Side-chain swaps in a nanobody against an acyl carrier protein

The target was a bacterial acyl carrier protein from polyketide-8 synthase: MKLNELIIETFVLSSDISVKDEQGPGDLPGWDSLGHLTLMNAIERVYSVSVDMEEMIAIETVLDIRALLTEKGISDF

The binder was a nanobody that began with this sequence: QVQLQESGGGLVQAGGSLRLSCAASGTILSVRTVGWYRQAPGKERELVAGIKYNDRTEYADSVKGRFTISRDNAKNTVYLQMNSLKPEDTAVYYCAVYRVLRARFGLDADYWGQGTQVTVSS

The site on the target comprised the helical residues Glu54, Glu55, Ala58, Leu63, Asp64, Ala67, Leu68, Thr70 and Glu71, with Asp52, Ile59, Glu60 and Thr61 in loops. The nanobody faced it with its three variable loops, CDR1, CDR2 and CDR3, and its residues are numbered sequentially along the chain, without an antibody numbering scheme. Every structure and outcome described here was computed, and none was measured. Each mutant carried one swap and was compared with the parent sequence, meaning the best design up to that point.

Versus the parent sequence, the mutant with serine in place of Tyr98 was probably the weaker binder. This CDR3 tyrosine had only grazed the target's Glu71, and the mutant could not be placed reliably on the target. So faint a contact hardly explained the loss, although the ring may have helped support the loop. Tyr98 stayed.

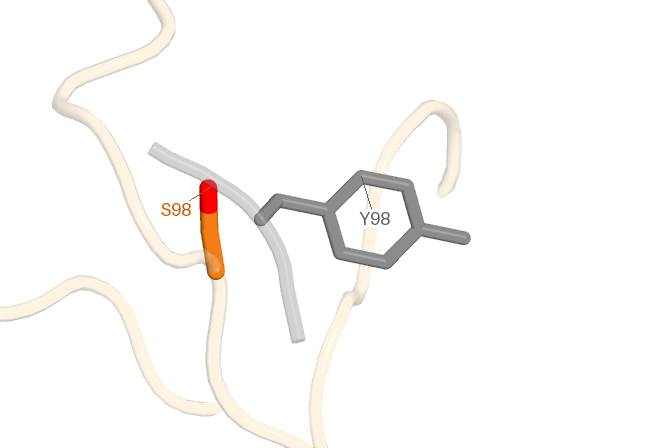
Serine in place of Tyr98, with no target residue near enough to draw; in the close-ups the old side chain is gray, the new one orange and target residues blue. Each close-up shows one of several predicted models, with close polar atoms joined by dashes; the text counts only contacts that most of the models share.

Relative to the parent sequence, lysine in place of Arg32 made the predicted interaction stronger. The arginine, in CDR1, had formed a salt bridge with the target's Glu71. Lysine kept that bridge and also packed against the glutamate, so its slimmer, flexible chain may have fitted the space better while supplying the same charge. This mutant became the parent sequence.

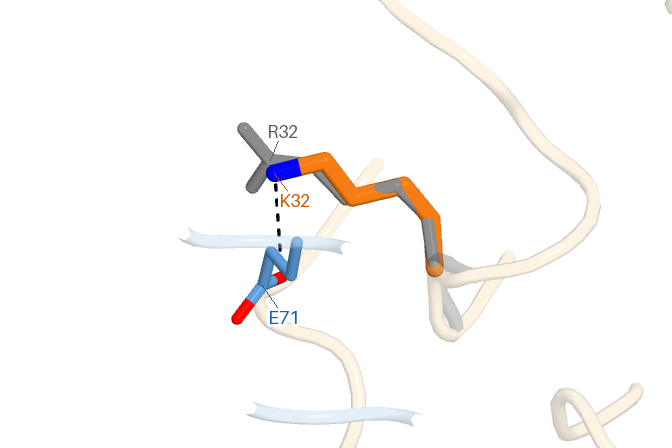
Lysine in place of Arg32, shown with the target's Glu71.

With lysine in place of Val100, the nanobody was expected to bind far less tightly. The CDR3 valine had rested against the target's Ala67, Leu68 and Glu71, and its backbone had made a hydrogen bond to Glu71. No dependable binding pose emerged for the mutant. Although the site was acidic overall, this spot was largely nonpolar and probably ill suited to a long, charged side chain. Valine was kept.

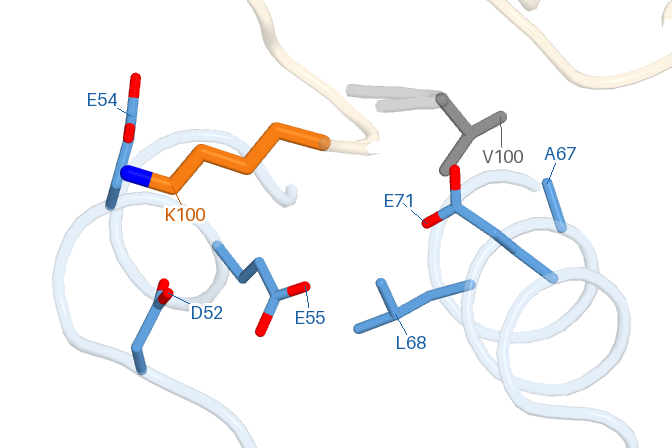
Lysine in place of Val100, overlaid on the earlier pose, with target residues including Ala67, Leu68 and Glu71.

Phenylalanine in place of Tyr53 tended to worsen predicted binding, and by a wide margin. The CDR2 tyrosine had packed against the target's Leu63, Asp64 and Ala67 and formed hydrogen bonds to both the side chain and the backbone of Asp64. The mutant's position on the target was uncertain. Since phenylalanine differs only in lacking the hydroxyl, that group's hydrogen bonding was the likely missing ingredient. The swap was dropped.

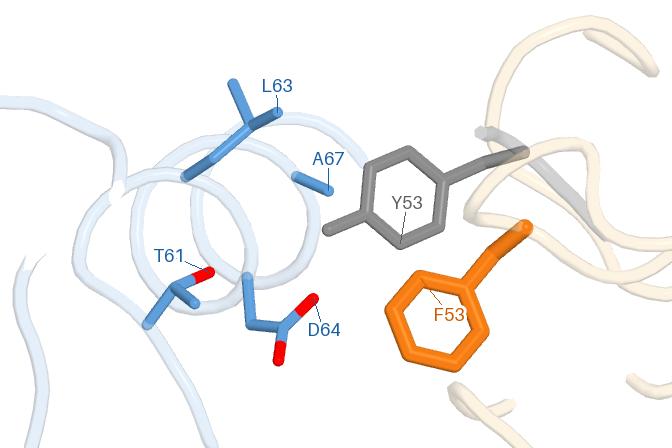
Phenylalanine in place of Tyr53, overlaid on the earlier pose, beside the target's Thr61, Leu63, Asp64 and Ala67.

Lysine in place of Arg99, compared with the parent sequence, was predicted to reduce affinity sharply. This CDR3 arginine had made salt bridges to the target's Asp52, Glu54 and Glu55 and had also lain against Glu55. The lysine mutant had no trustworthy pose despite keeping the charge. Arginine's broad, flat guanidinium group can engage several carboxylates at once, which lysine's single amino group probably could not match. Arg99 remained.

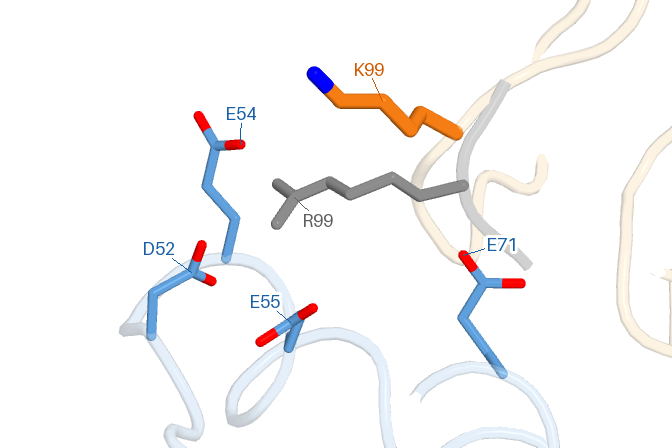
Lysine in place of Arg99, with the target's Asp52, Glu54, Glu55 and Glu71.

For lysine in place of Ala103, the computed verdict on binding was strongly favorable. The alanine, in CDR3, had made no lasting contact with the target. Lysine reached the target's Ala58, packing against it and donating a hydrogen bond to its backbone, and it formed a salt bridge with Glu60. Length and positive charge together seem to have let an idle position use more of the acidic surface. The new parent sequence carried both Lys32 and Lys103.

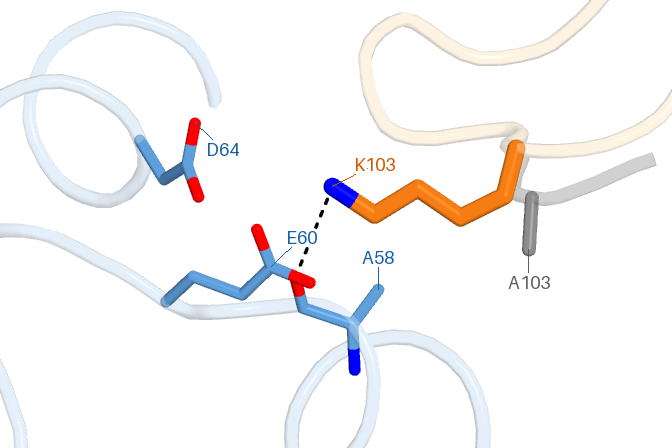
Lysine in place of Ala103, with the target's Ala58, Glu60 and Asp64.

Against that parent sequence, the mutant with glycine in place of Arg102 was probably a much weaker binder. The CDR3 arginine had only brushed the target's Glu54, yet without it no convincing pose was found. The direct contact did not account for an effect of this size. Loss of a positive charge near an acidic surface may have mattered, as may the flexibility glycine brings to a loop. Arginine was retained.

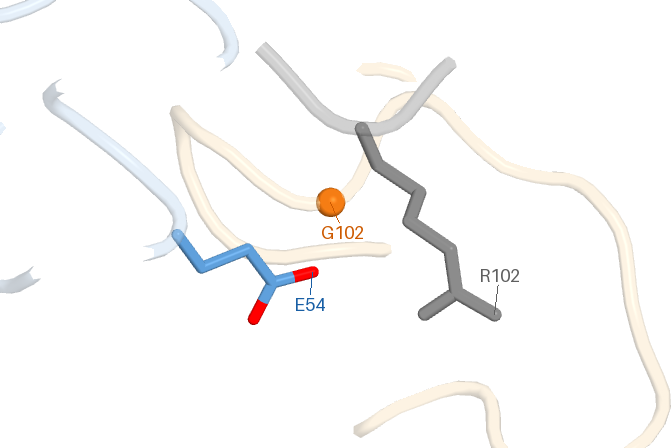
Glycine in place of Arg102, overlaid on the earlier pose, with the target's Glu54.

Tyrosine in place of Val31 made the modelled interaction much weaker than that of the parent sequence. The CDR1 valine had nestled against the target's Thr70 and Glu71, whereas the mutant could not be positioned with confidence. A large aromatic ring probably had too little room where a compact side chain had met the helix. Val31 stayed.

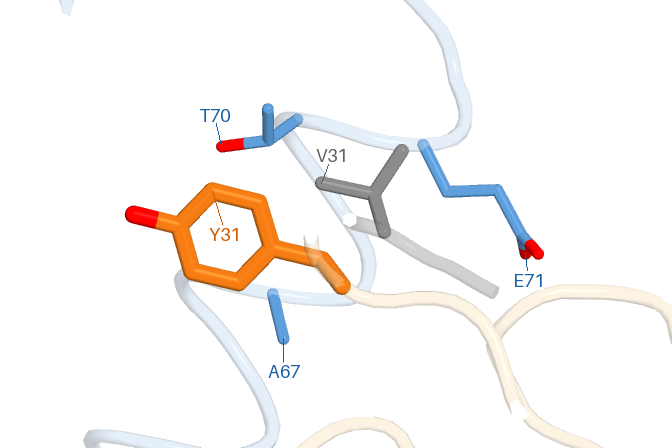
Tyrosine in place of Val31, overlaid on the earlier pose, near the target's Ala67, Thr70 and Glu71.

With histidine in place of Lys32, the nanobody was expected to bind much less tightly. Lysine had provided both packing and a salt bridge at the target's Glu71, and the histidine mutant lacked a reliable pose. Histidine is shorter and mostly uncharged at neutral pH. Since arginine and lysine had each formed the bridge, the position appeared to need a positive charge on a long chain. Lysine was kept.

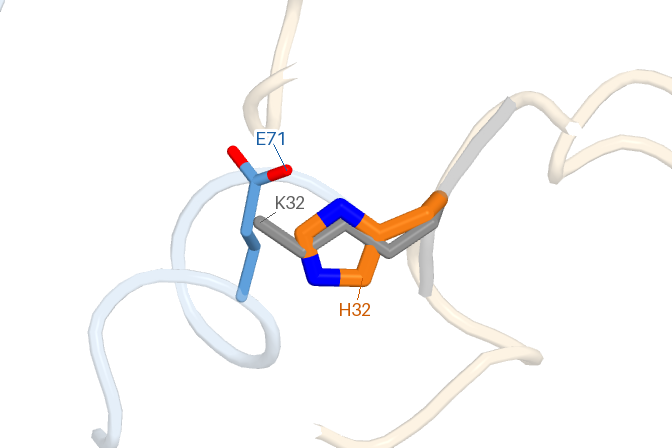
Histidine in place of Lys32, overlaid on the earlier pose, with the target's Glu71.

Serine in place of Ile28 tended to improve predicted binding. Neither side chain at this CDR1 position touched the target consistently, so the contacts offered no explanation. A small polar residue may have suited the loop's shape or its exposure to water, but that was conjecture. Ser28 joined Lys32 and Lys103 in the parent sequence.

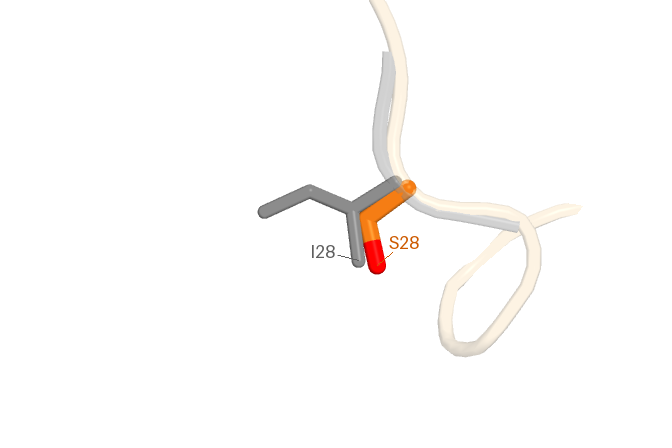
Serine in place of Ile28, with no target residue close enough to be drawn.

Tyrosine in place of Arg102 was predicted to reduce affinity greatly compared with the parent sequence. The arginine's faint touch on the target's Glu54 gave way to no steady contact at all. Elsewhere, the nanobody's Lys32 no longer packed against Glu71, nor its Arg99 against Glu55. Tyrosine and glycine differ greatly in size but both removed the charge, which suggested that Arg102 helped through electrostatic attraction or by organizing the loop. It was again retained.

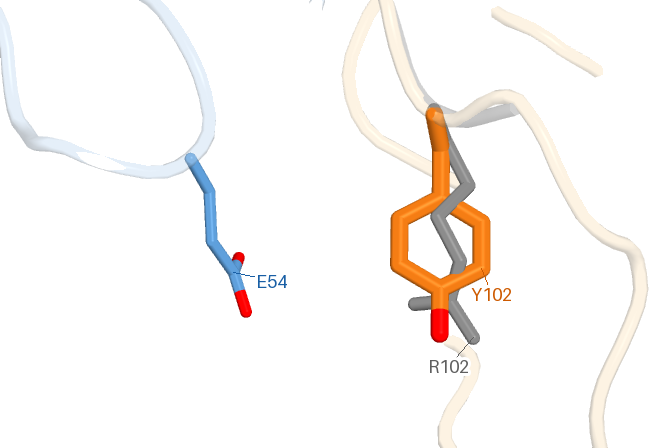
Tyrosine in place of Arg102, shown with the target's Glu54.

For phenylalanine in place of Leu101, the predicted verdict was strongly unfavorable. In the parent sequence this CDR3 leucine sat among the target's Ala58, Ile59, Asp64 and Leu68, and the mutant gave no credible pose. Both side chains are hydrophobic, so shape was the likely problem: a larger, rigid, flat ring may not have fitted where the branched leucine did. Leu101 remained.

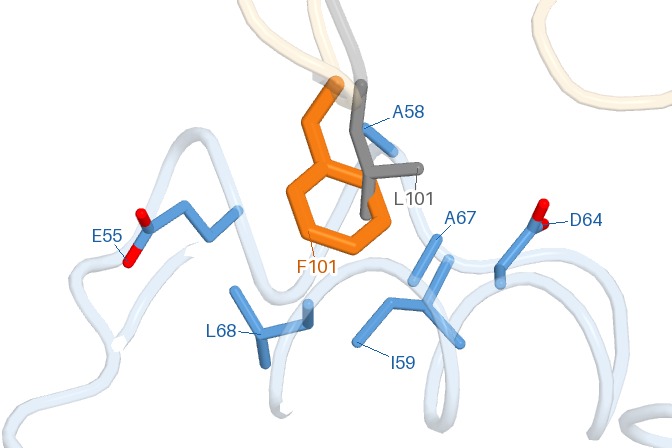
Phenylalanine in place of Leu101, with target residues including Ala58, Ile59, Asp64 and Leu68.

Lysine in place of Val100, tried now in the parent sequence containing Ser28 and Lys103, again gave what was probably a far weaker binder. Valine had still been packing against the target's Ala67, Leu68 and Glu71, with its backbone bonded to Glu71, and once more the mutant's placement was doubtful. Gains elsewhere apparently could not offset a charge on this nonpolar patch. Valine stayed.

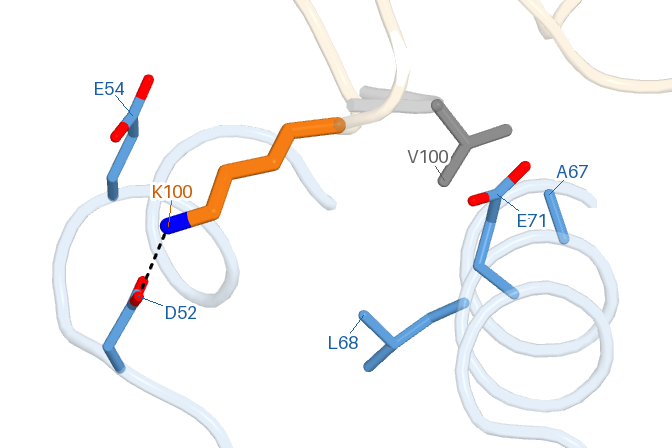
Lysine in place of Val100, with target residues including Ala67, Leu68 and Glu71.

Relative to the parent sequence, leucine in place of Tyr53 made the computed interaction far weaker. Leucine still packed against the target's Leu63 and Ala67 but lost the packing and both hydrogen bonds at Asp64. Other contacts shifted too. The nanobody's Val31 gained Ala67 and lost Glu71, Lys32 stopped packing against Glu71, and Arg99 lost its bridge to Asp52, while Lys103 gained one to Asp64. Hydrophobic contact alone seemed unable to hold the original arrangement, and the swap was discarded.

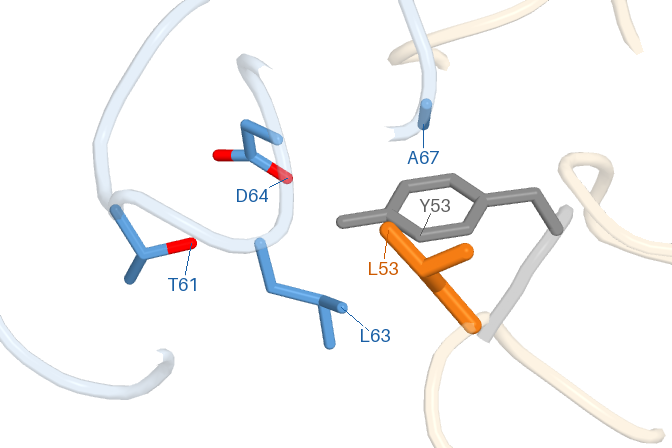
Leucine in place of Tyr53, beside the target's Thr61, Leu63, Asp64 and Ala67.

With alanine in place of Lys103, a return to the starting residue, the nanobody was expected to bind less tightly. The hydrogen bond and packing at the target's Ala58 disappeared, along with the salt bridge to Glu60. The nanobody's Leu101 also lost its contact with Ala58, and Lys32 its packing against Glu71. The reversal supported the inference that the lysine helped secure this part of CDR3, and Lys103 was kept.

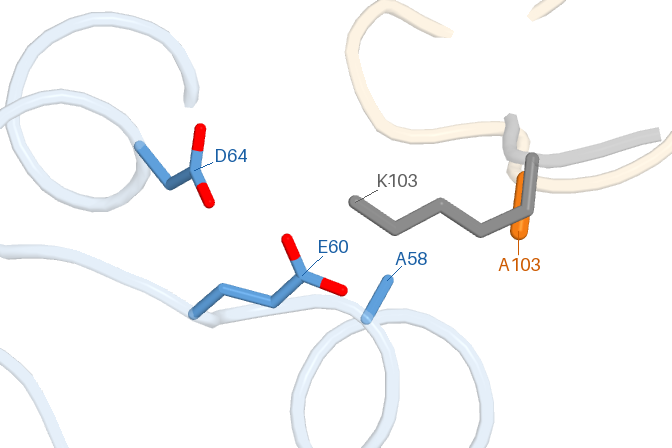
Alanine in place of Lys103, with the target's Ala58, Glu60 and Asp64.

Histidine in place of Tyr53 tended to worsen modelled binding severely. Histidine preserved the packing against the target's Leu63 and Ala67 and one hydrogen bond to Asp64, but lost the packing on that aspartate and the bond to its backbone. The nanobody's Lys32 again ceased to pack against Glu71. Taken with phenylalanine and leucine, this suggested that the position needed tyrosine's particular combination of a ring and a hydroxyl at full reach. Tyr53 stayed.

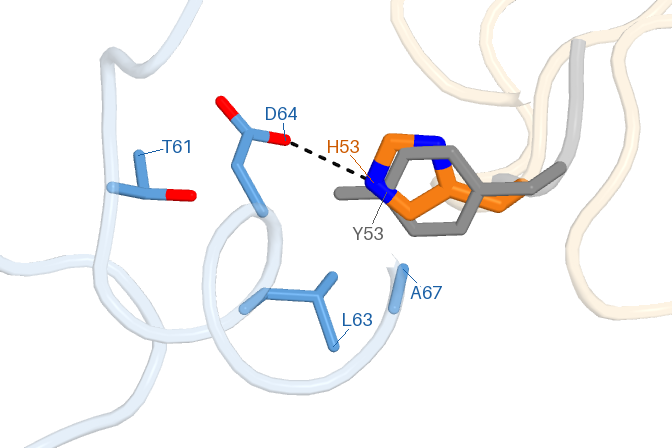
Histidine in place of Tyr53, beside the target's Thr61, Leu63, Asp64 and Ala67.

Leucine in place of Arg99, compared with the parent sequence, was predicted to cut affinity steeply. Leucine could not reproduce the salt bridges to the target's Asp52, Glu54 and Glu55, and no reliable pose was obtained. As lysine had also fared badly here, the acidic cluster seemed to call for arginine's geometry as well as its charge. Arg99 was retained.

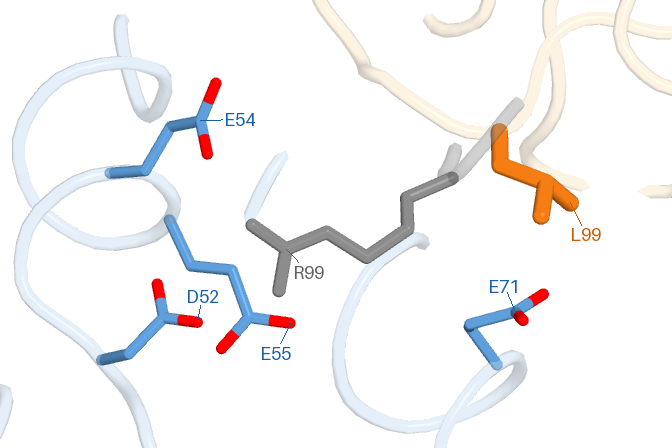
Leucine in place of Arg99, with the target's Asp52, Glu54, Glu55 and Glu71.

The best design overall had serine in place of Ile28, lysine in place of Arg32 and lysine in place of Ala103. It was predicted to bind far better than the starting nanobody, and its interface was modelled with confidence.

Its sequence was: QVQLQESGGGLVQAGGSLRLSCAASGTSLSVKTVGWYRQAPGKERELVAGIKYNDRTEYADSVKGRFTISRDNAKNTVYLQMNSLKPEDTAVYYCAVYRVLRKRFGLDADYWGQGTQVTVSS

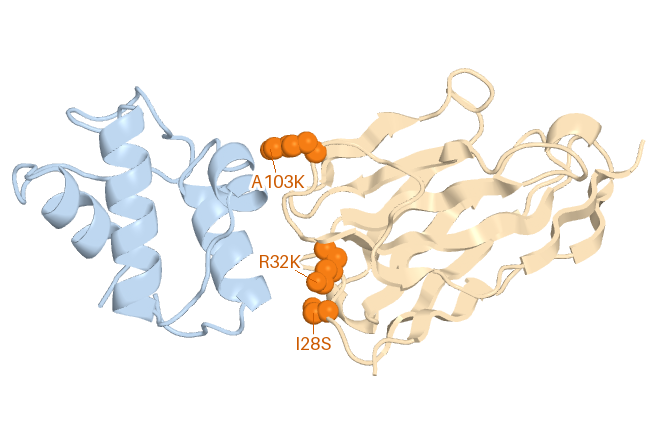
The whole final complex, with the target in pale blue, the nanobody in pale orange and the side chains that differ from the start as orange spheres.

The predictions favored a binder that covered this target's nonpolar patch with closely fitting side chains and met the surrounding carboxylates with positive charges. The nonpolar contacts came from the nanobody's Val100 on Ala67 and Leu68, its Leu101 among Ala58, Ile59, Asp64 and Leu68, and its compact Val31 against Thr70 and Glu71. Tyrosine was preferred at position 53, where it both packed against the helix and made hydrogen bonds to the target's Asp64.

Each charged position had its own preference: arginine at 99 for the target's Asp52, Glu54 and Glu55, lysine at 32 for Glu71, and lysine at 103 for Glu60 and the backbone of Ala58. The nanobody's Tyr98, Arg102 and Ser28 were also favored, for reasons their contacts left open. The predictions argued against larger rings at 31 or 101, a charge at 100, loss of the tyrosine hydroxyl at 53, and removal of the positive charge at 32, 99, 102 or 103.